# Shaping a nanobody against streptococcal Abi-alpha

Our target is the Abi-alpha protein of Streptococcus, or possibly a single domain of it. The site we are looking at is a patch of strands and loops, with hydrophobic and charged side chains close together.

Here is the target: MITKLLKTPEDEYHDFKPKWHSDNSELVRDILNFVNTIHHEDCYIIFGVSDNGDIIGLEEDSNRKNTETLSDLLHKLYLSTNTQISVKVESISIENKEIDILTIFNTDLVPVYLTRDYKPKGAKGLSSGLIYSRTGAINTPRNESTSFEIINSLFKKHNKLDTSIQEQYKKY

And here is our starting nanobody: QVQLQESGGGLVQAGGSLRLSCAASGSTLEDGPVTWYRQAPGKQREWVATMISDIVIMYASSVEGRFTLSRDNAKNTVYLQMNSLKPEDTAVYYCNLLKNGVEYWGQGTQVTVSS

Numbering runs sequentially along each chain, without an antibody scheme. Nothing is measured in a lab: every structure and every effect is a computed prediction. Each design is made from the current lead and compared with it, and substitutions are always in the binder.

## 1. D31→E

We begin in CDR1, where the binder's D31 has a backbone hydrogen bond to the target's K88. With D31→E, the binder may well bind about as before, according to the prediction. E31 keeps that bond, which presumably cares little about side-chain length. The starting design remains the current lead.

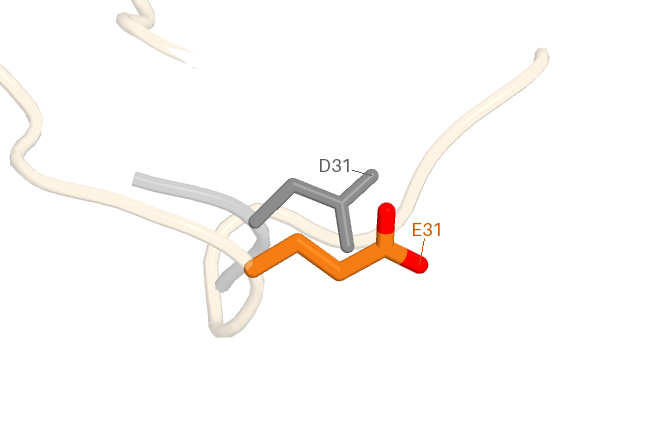
D31→E, with no target residue close enough to draw; in all close-ups the old side chain is gray, the new one orange and target residues blue. The close-ups each come from a single predicted structure, whose polar contacts are dashed; the discussion ignores those that don't recur across predictions.

## 2. V56→D

V56, in CDR2, rests against the target's H14 and Y44. For V56→D, the predicted outcome is a large loss of affinity. The binder no longer finds a convincing placement, so we have no new contacts to read. A likely reason is the cost of stripping water from a carboxylate in these partly hydrophobic surroundings. We leave it behind.

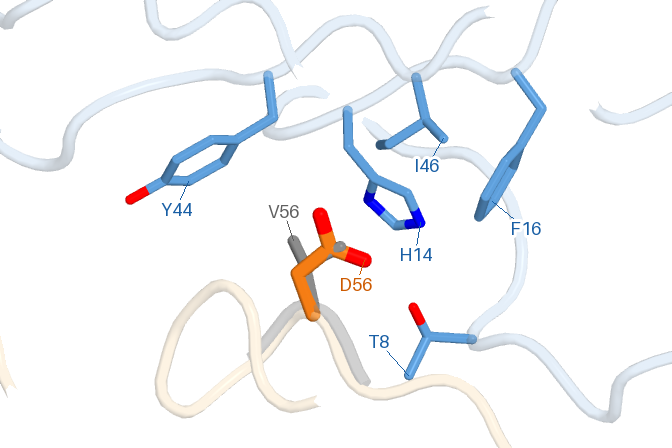
V56→D laid onto the earlier pose, near the target's H14, F16, Y44 and I46.

## 3. I52→A

Also in CDR2, I52 nestles among the target's Y44, I46 and I101. As a result of I52→A, much of the predicted affinity is lost. Again, no reliable pose emerges. Alanine's methyl group probably cannot fill this hydrophobic patch, which suggests that I52 is an anchor, and we keep it.

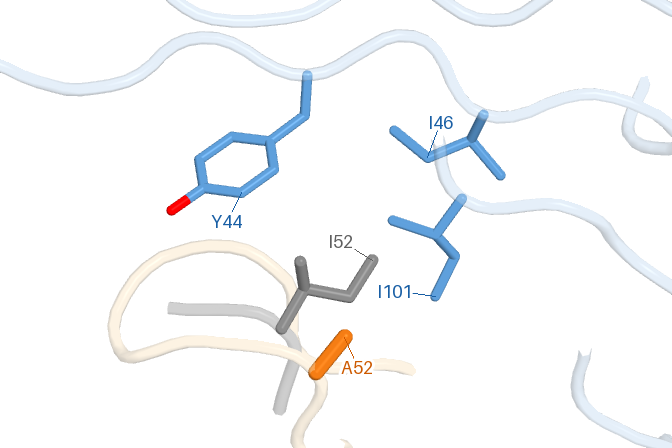
I52→A beside the target's Y44, I46 and I101.

## 4. I55→R/V56→I

Now two CDR2 neighbors change: I55, which lies against the target's Y13, and V56, against H14 and Y44. Set against the current lead, the I55→R/V56→I variant comes out ahead in predicted affinity.

R55 still packs against Y13, but adds a hydrogen bond to it, a backbone hydrogen bond to the target's T8, and a salt bridge with E41. I56 keeps valine's partners. The charge pairing is an attractive explanation, although this design alone cannot separate the substitutions. Both go forward in the new lead.

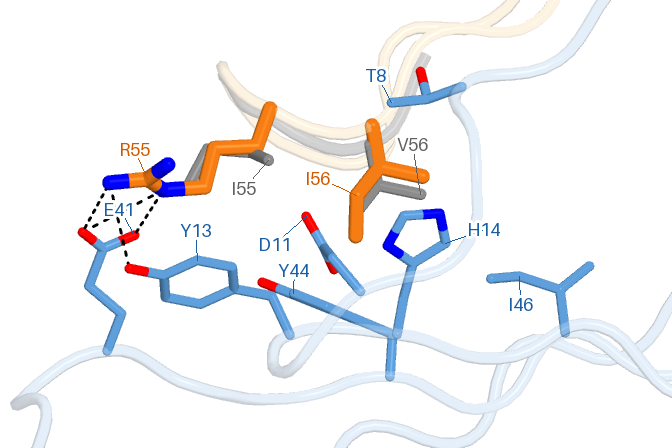
I55→R/V56→I with target residues including T8, Y13, H14, E41 and Y44.

## 5. R55→I

Here we reverse only position 55, where the arginine engages the target's T8, Y13 and E41. Introducing R55→I is expected to lower binding sharply. Isoleucine keeps the Y13 packing and the backbone bond to T8, but loses the salt bridge and the hydrogen bond to Y13. The binder's M58 also comes away from the target's F16. So the arginine matters in this background, probably through its charged tip, and it stays.

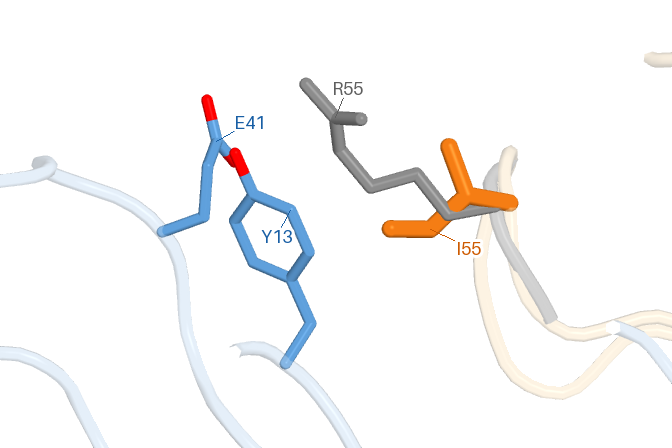
R55→I next to the target's Y13 and E41.

## 6. R55→D/M58→F

R55 pairs with the target's E41, while M58, further along CDR2, packs against L5 and F16. With R55→D/M58→F, the modelled binder may well hold the target less avidly.

The pose shifts. D55 only grazes the target's K7 and T8, and F58 now meets the target's L5, V49, I55, I94 and I99. The binder's Y37 loses its hydrogen bond to the target's S93 backbone, and I52 leaves I46. An acid cannot pair with E41, and a rigid ring may fit poorly where methionine bends. Either could be responsible, and neither is kept.

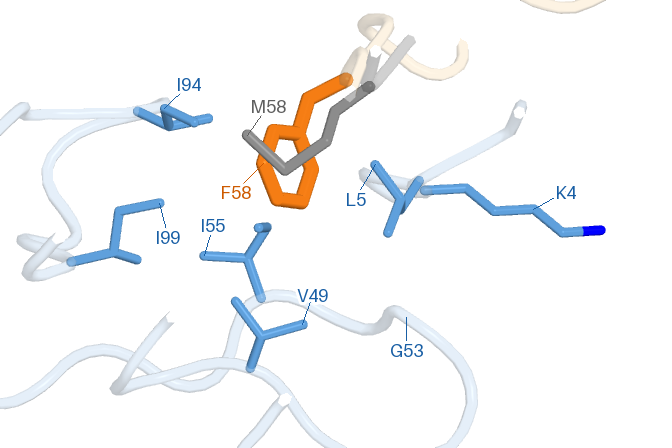
The M58→F substitution among target residues including L5, V49, I55, I94 and I99.

## 7. P33→I

Back in CDR1, the current lead's P33 touches the target's I101. For P33→I, the prediction is a gain of affinity. I33 packs against both I101 and E90, although the binder's D31 gives up its backbone bond to K88. The branched side chain probably covers this strand surface better than proline's compact ring. This becomes the current lead.

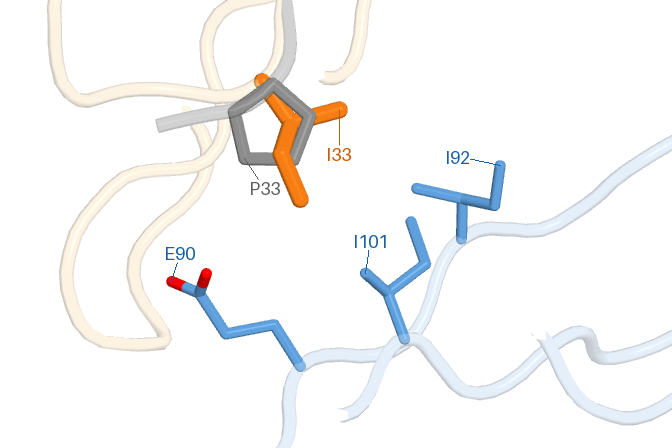
P33→I facing the target's E90, I92 and I101.

## 8. I57→Y/Y59→W

These CDR2 positions run alongside the target's N-terminal loop. I57 only brushes L6, K7 and T8, while Y59 packs against L6 and shares a backbone-to-backbone hydrogen bond with it. As a result of I57→Y/Y59→W, predicted affinity is gained.

Y57 lies against T8 and hydrogen-bonds to it through the backbone. W59 keeps the L6 bond and spreads across L6, K7 and T8. Broader aromatic cover may steady the backbone pairing, though we cannot yet divide the credit. We carry both forward.

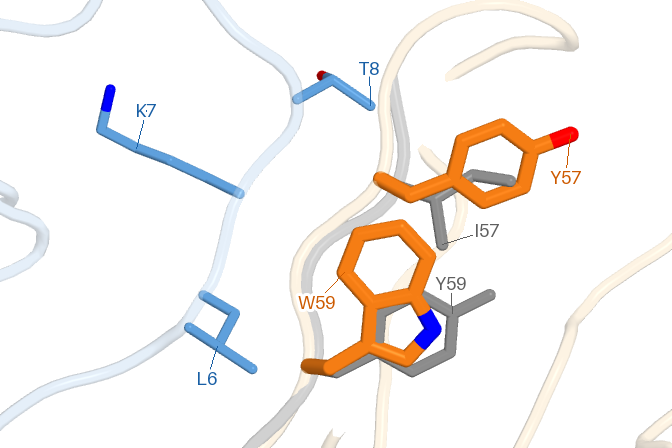
I57→Y/Y59→W along the target's L6, K7 and T8.

## 9. Y57→I/N100→D

Y57 has packing and backbone bonds with the target's T8, and N100, in CDR3, has a backbone hydrogen bond to E90. The computed affinity of the Y57→I/N100→D variant comes out about even with the current lead.

I57 loses the packing but keeps the backbone bonds. D100 retains the bond to E90 and gains a salt bridge with the target's K88, but also brings its negative charge close to E90. Attraction and repulsion may cancel. The current lead stands.

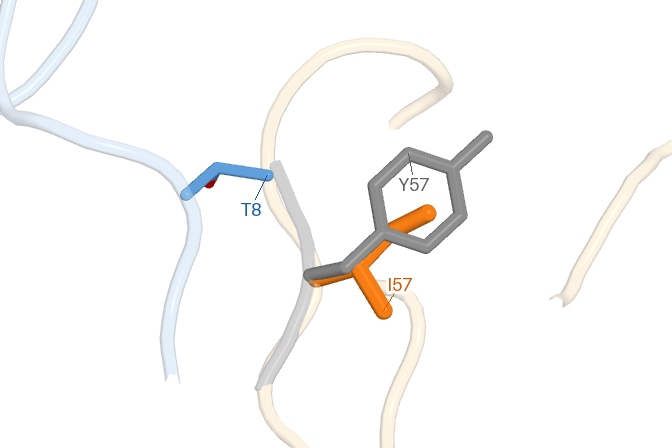
The Y57→I substitution beside the target's T8.

## 10. I33→A

We return to I33, which packs against the target's E90 and I101. Introducing I33→A is predicted to lower binding. Alanine leaves E90 and scarcely reaches I101. Since isoleucine outperforms both proline and alanine, the benefit seems to come from filling space, rather than simply from removing proline. I33 stays.

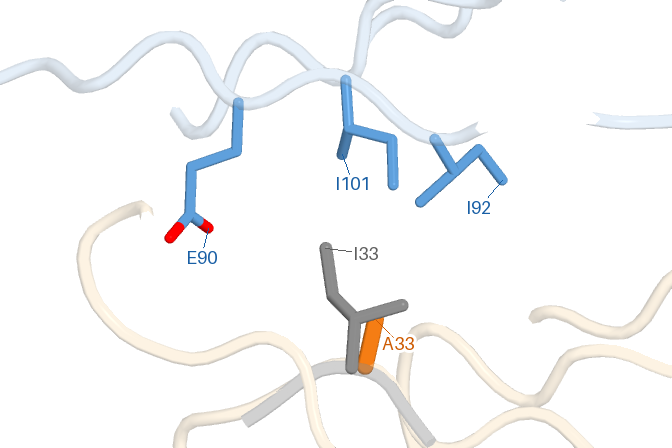
I33→A near the target's E90, I92 and I101.

## 11. Y57→Q

This time Y57, with its ring and backbone against the target's T8, changes alone. With Y57→Q, we expect the binder to hold the target much as before. Q57 preserves the backbone bonds without the packing, and the binder's R55 picks up a backbone bond to T8. The ring therefore looks dispensable, which points indirectly to W59 as the larger contributor in design 8. The current lead is unchanged.

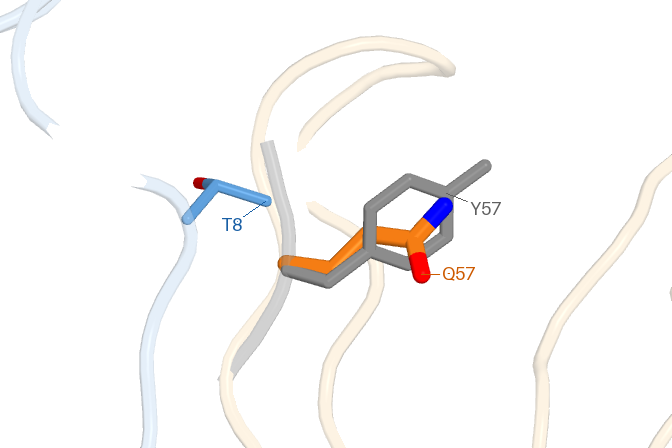
Y57→Q beside the target's T8.

## 12. Y57→K/L98→Y

Next, Y57 at the target's T8 changes together with L98, a CDR3 residue resting on E90. For Y57→K/L98→Y, the predicted outcome is a loss of affinity.

K57 maintains the backbone bonds, and Y98 reaches both E90 and I92. However, the binder's N100 and G101 lose their backbone bonds to E90, and its T50 leaves I92. Given the tolerance seen at 57, I suspect the tyrosine crowds its neighbors, but lysine is not tested alone. We take neither.

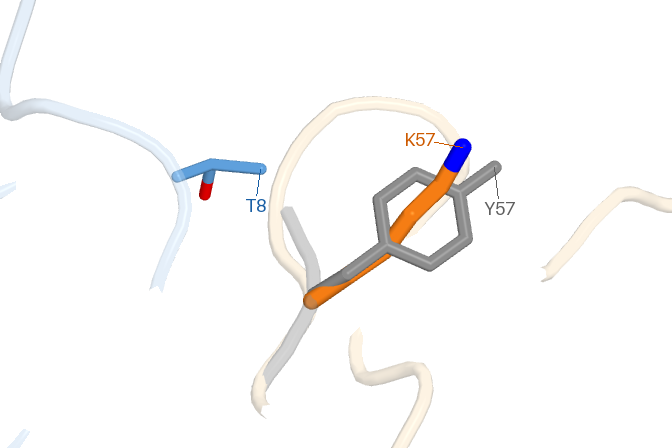
The Y57→K substitution beside the target's T8.

## 13. R55→L/I56→Y

In the current lead, R55 packs against the target's Y13 and E41 and forms the salt bridge, while I56 contacts H14 and Y44. As a result of R55→L/I56→Y, predicted affinity falls steeply.

L55 retains only Y13, and Y56 trades Y44 for T8 while still touching H14. The binder's Y57 loses part of its hold on T8, and W59 leaves K7. Losing the salt bridge would fit design 5, though the bulky tyrosine may add to the damage. Both are dropped.

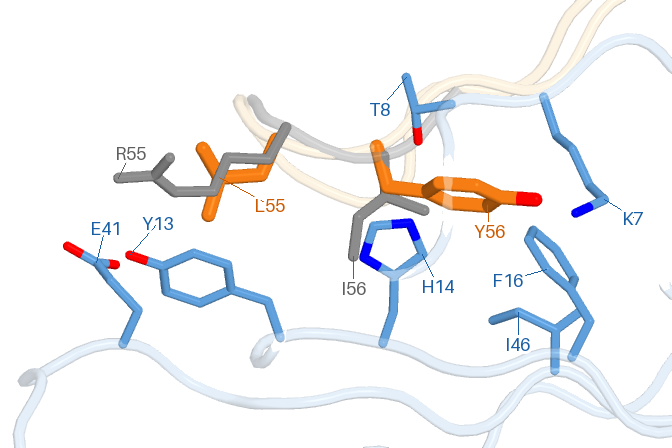
R55→L/I56→Y among target residues including T8, Y13, H14 and E41.

## 14. M58→I

M58 now sits against the target's L5, F16 and I94. Set against the current lead, the M58→I variant comes out roughly level in predicted affinity. I58 keeps L5 and F16 and exchanges I94 for K7. Another medium-sized hydrophobic side chain apparently does the same job. We stay with methionine.

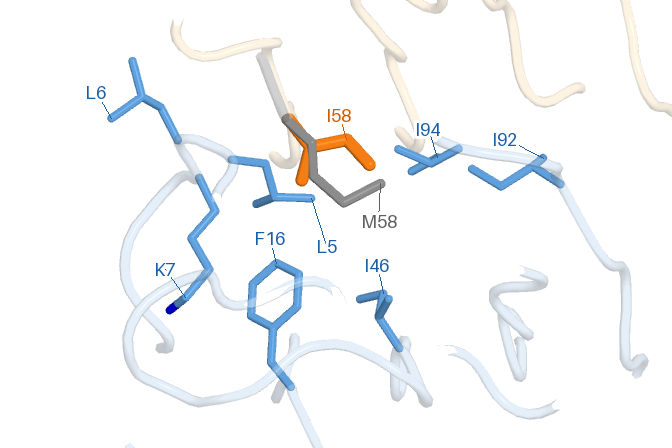
M58→I with target residues including L5, K7, F16 and I94.

## 15. S53→D

S53 is a small CDR2 residue lying against the target's Y44. Introducing S53→D is expected to weaken binding greatly. The pose moves, and D53 finds no stable partner. The binder's I52, Y57 and M58 lose their packing against I46, T8 and I94, respectively. As at position 56, a carboxylate near Y44 seems hard to accommodate, whether through charge or size. Serine stays.

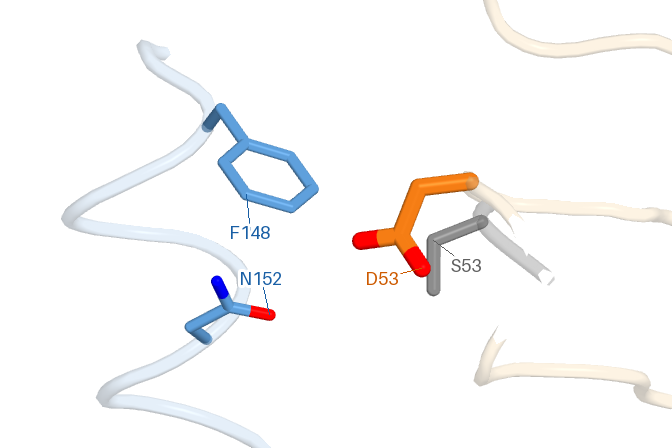
S53→D, with the old binder laid onto the new pose and the target's F148 and N152 drawn.

## 16. R55→F/Y57→N

R55 lies against the target's Y13 and pairs with E41, and Y57 lies along T8. With R55→F/Y57→N, the prediction is that the binder may well bind less avidly. F55 touches E41 but cannot form a salt bridge, and it loses Y13. N57 keeps the backbone bonds. The missing arginine is the likelier cause, given the other designs at these positions. The current lead stands.

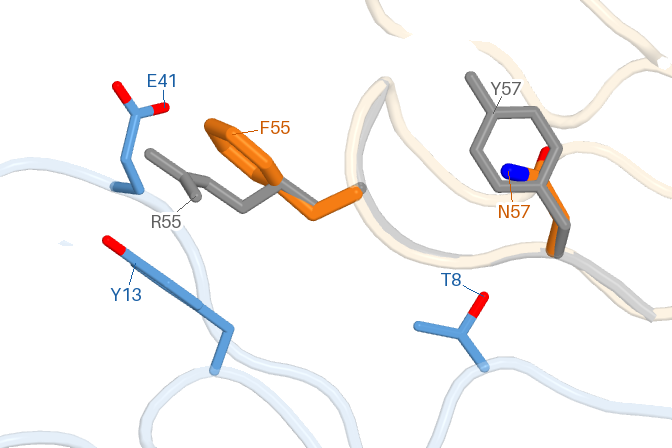
R55→F/Y57→N near the target's T8, Y13 and E41.

## 17. I56→A

I56 packs against the target's H14 and Y44. For I56→A, the predicted outcome is essentially no change in affinity. A56 keeps H14 and loses Y44, while the binder's R55 gains a backbone bond to T8. Bulk seems unnecessary here, so the aspartate in design 2 probably suffers from its charge. We retain I56.

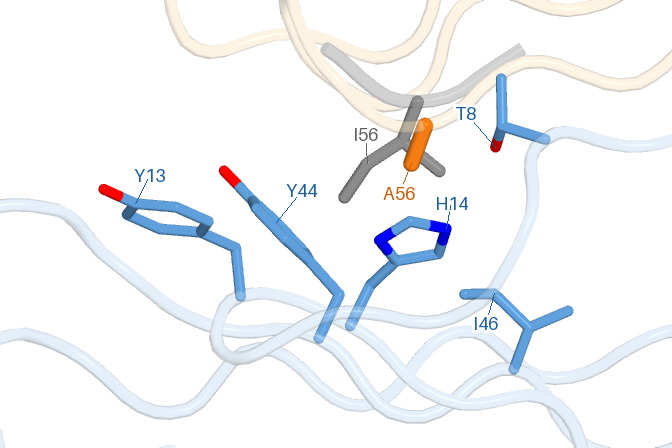
I56→A with target residues including H14, Y44 and I46.

## What this target wants

The best design overall is design 8, which carries P33→I/I55→R/V56→I/I57→Y/Y59→W. Its modelled interface is confident, and its predicted binding is far better than the starting design's.

Here is its sequence: QVQLQESGGGLVQAGGSLRLSCAASGSTLEDGIVTWYRQAPGKQREWVATMISDRIYMWASSVEGRFTLSRDNAKNTVYLQMNSLKPEDTAVYYCNLLKNGVEYWGQGTQVTVSS

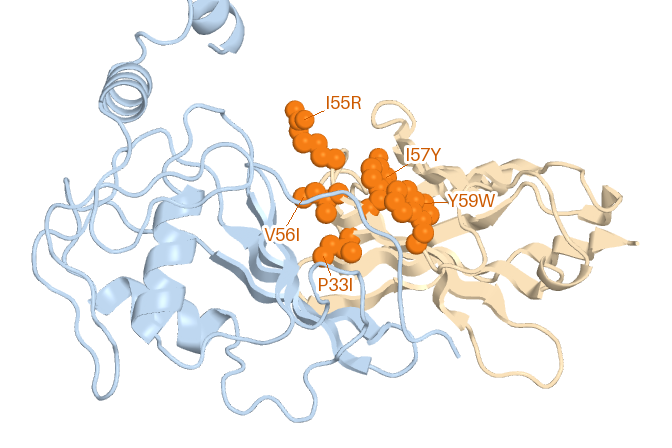
The final complex, with the target pale blue, the binder pale orange and the side chains changed from the start as orange spheres.

The predictions favor an interface built mainly on CDR2. They call for a substantial hydrophobic side chain at binder position 52, against the target's Y44, I46 and I101, and for arginine at 55, reaching E41 and Y13. In CDR1, they prefer isoleucine at 33, covering the target's E90 and I101.

Along the target's N-terminal loop, they favor backbone pairing from binder positions 57 and 59, probably helped by tryptophan at 59. There is freedom elsewhere: tyrosine or glutamine at 57, methionine or isoleucine at 58, and isoleucine or alanine at 56. The framework's Y37 and W47 also contact the target, but are never varied.

What should we avoid? The predictions argue against aspartate at 53 or 56, alanine at 33 or 52, and giving up the arginine at 55. Aromatic rings at 56, 58 and 98 are also suspect, although each appears only alongside another substitution.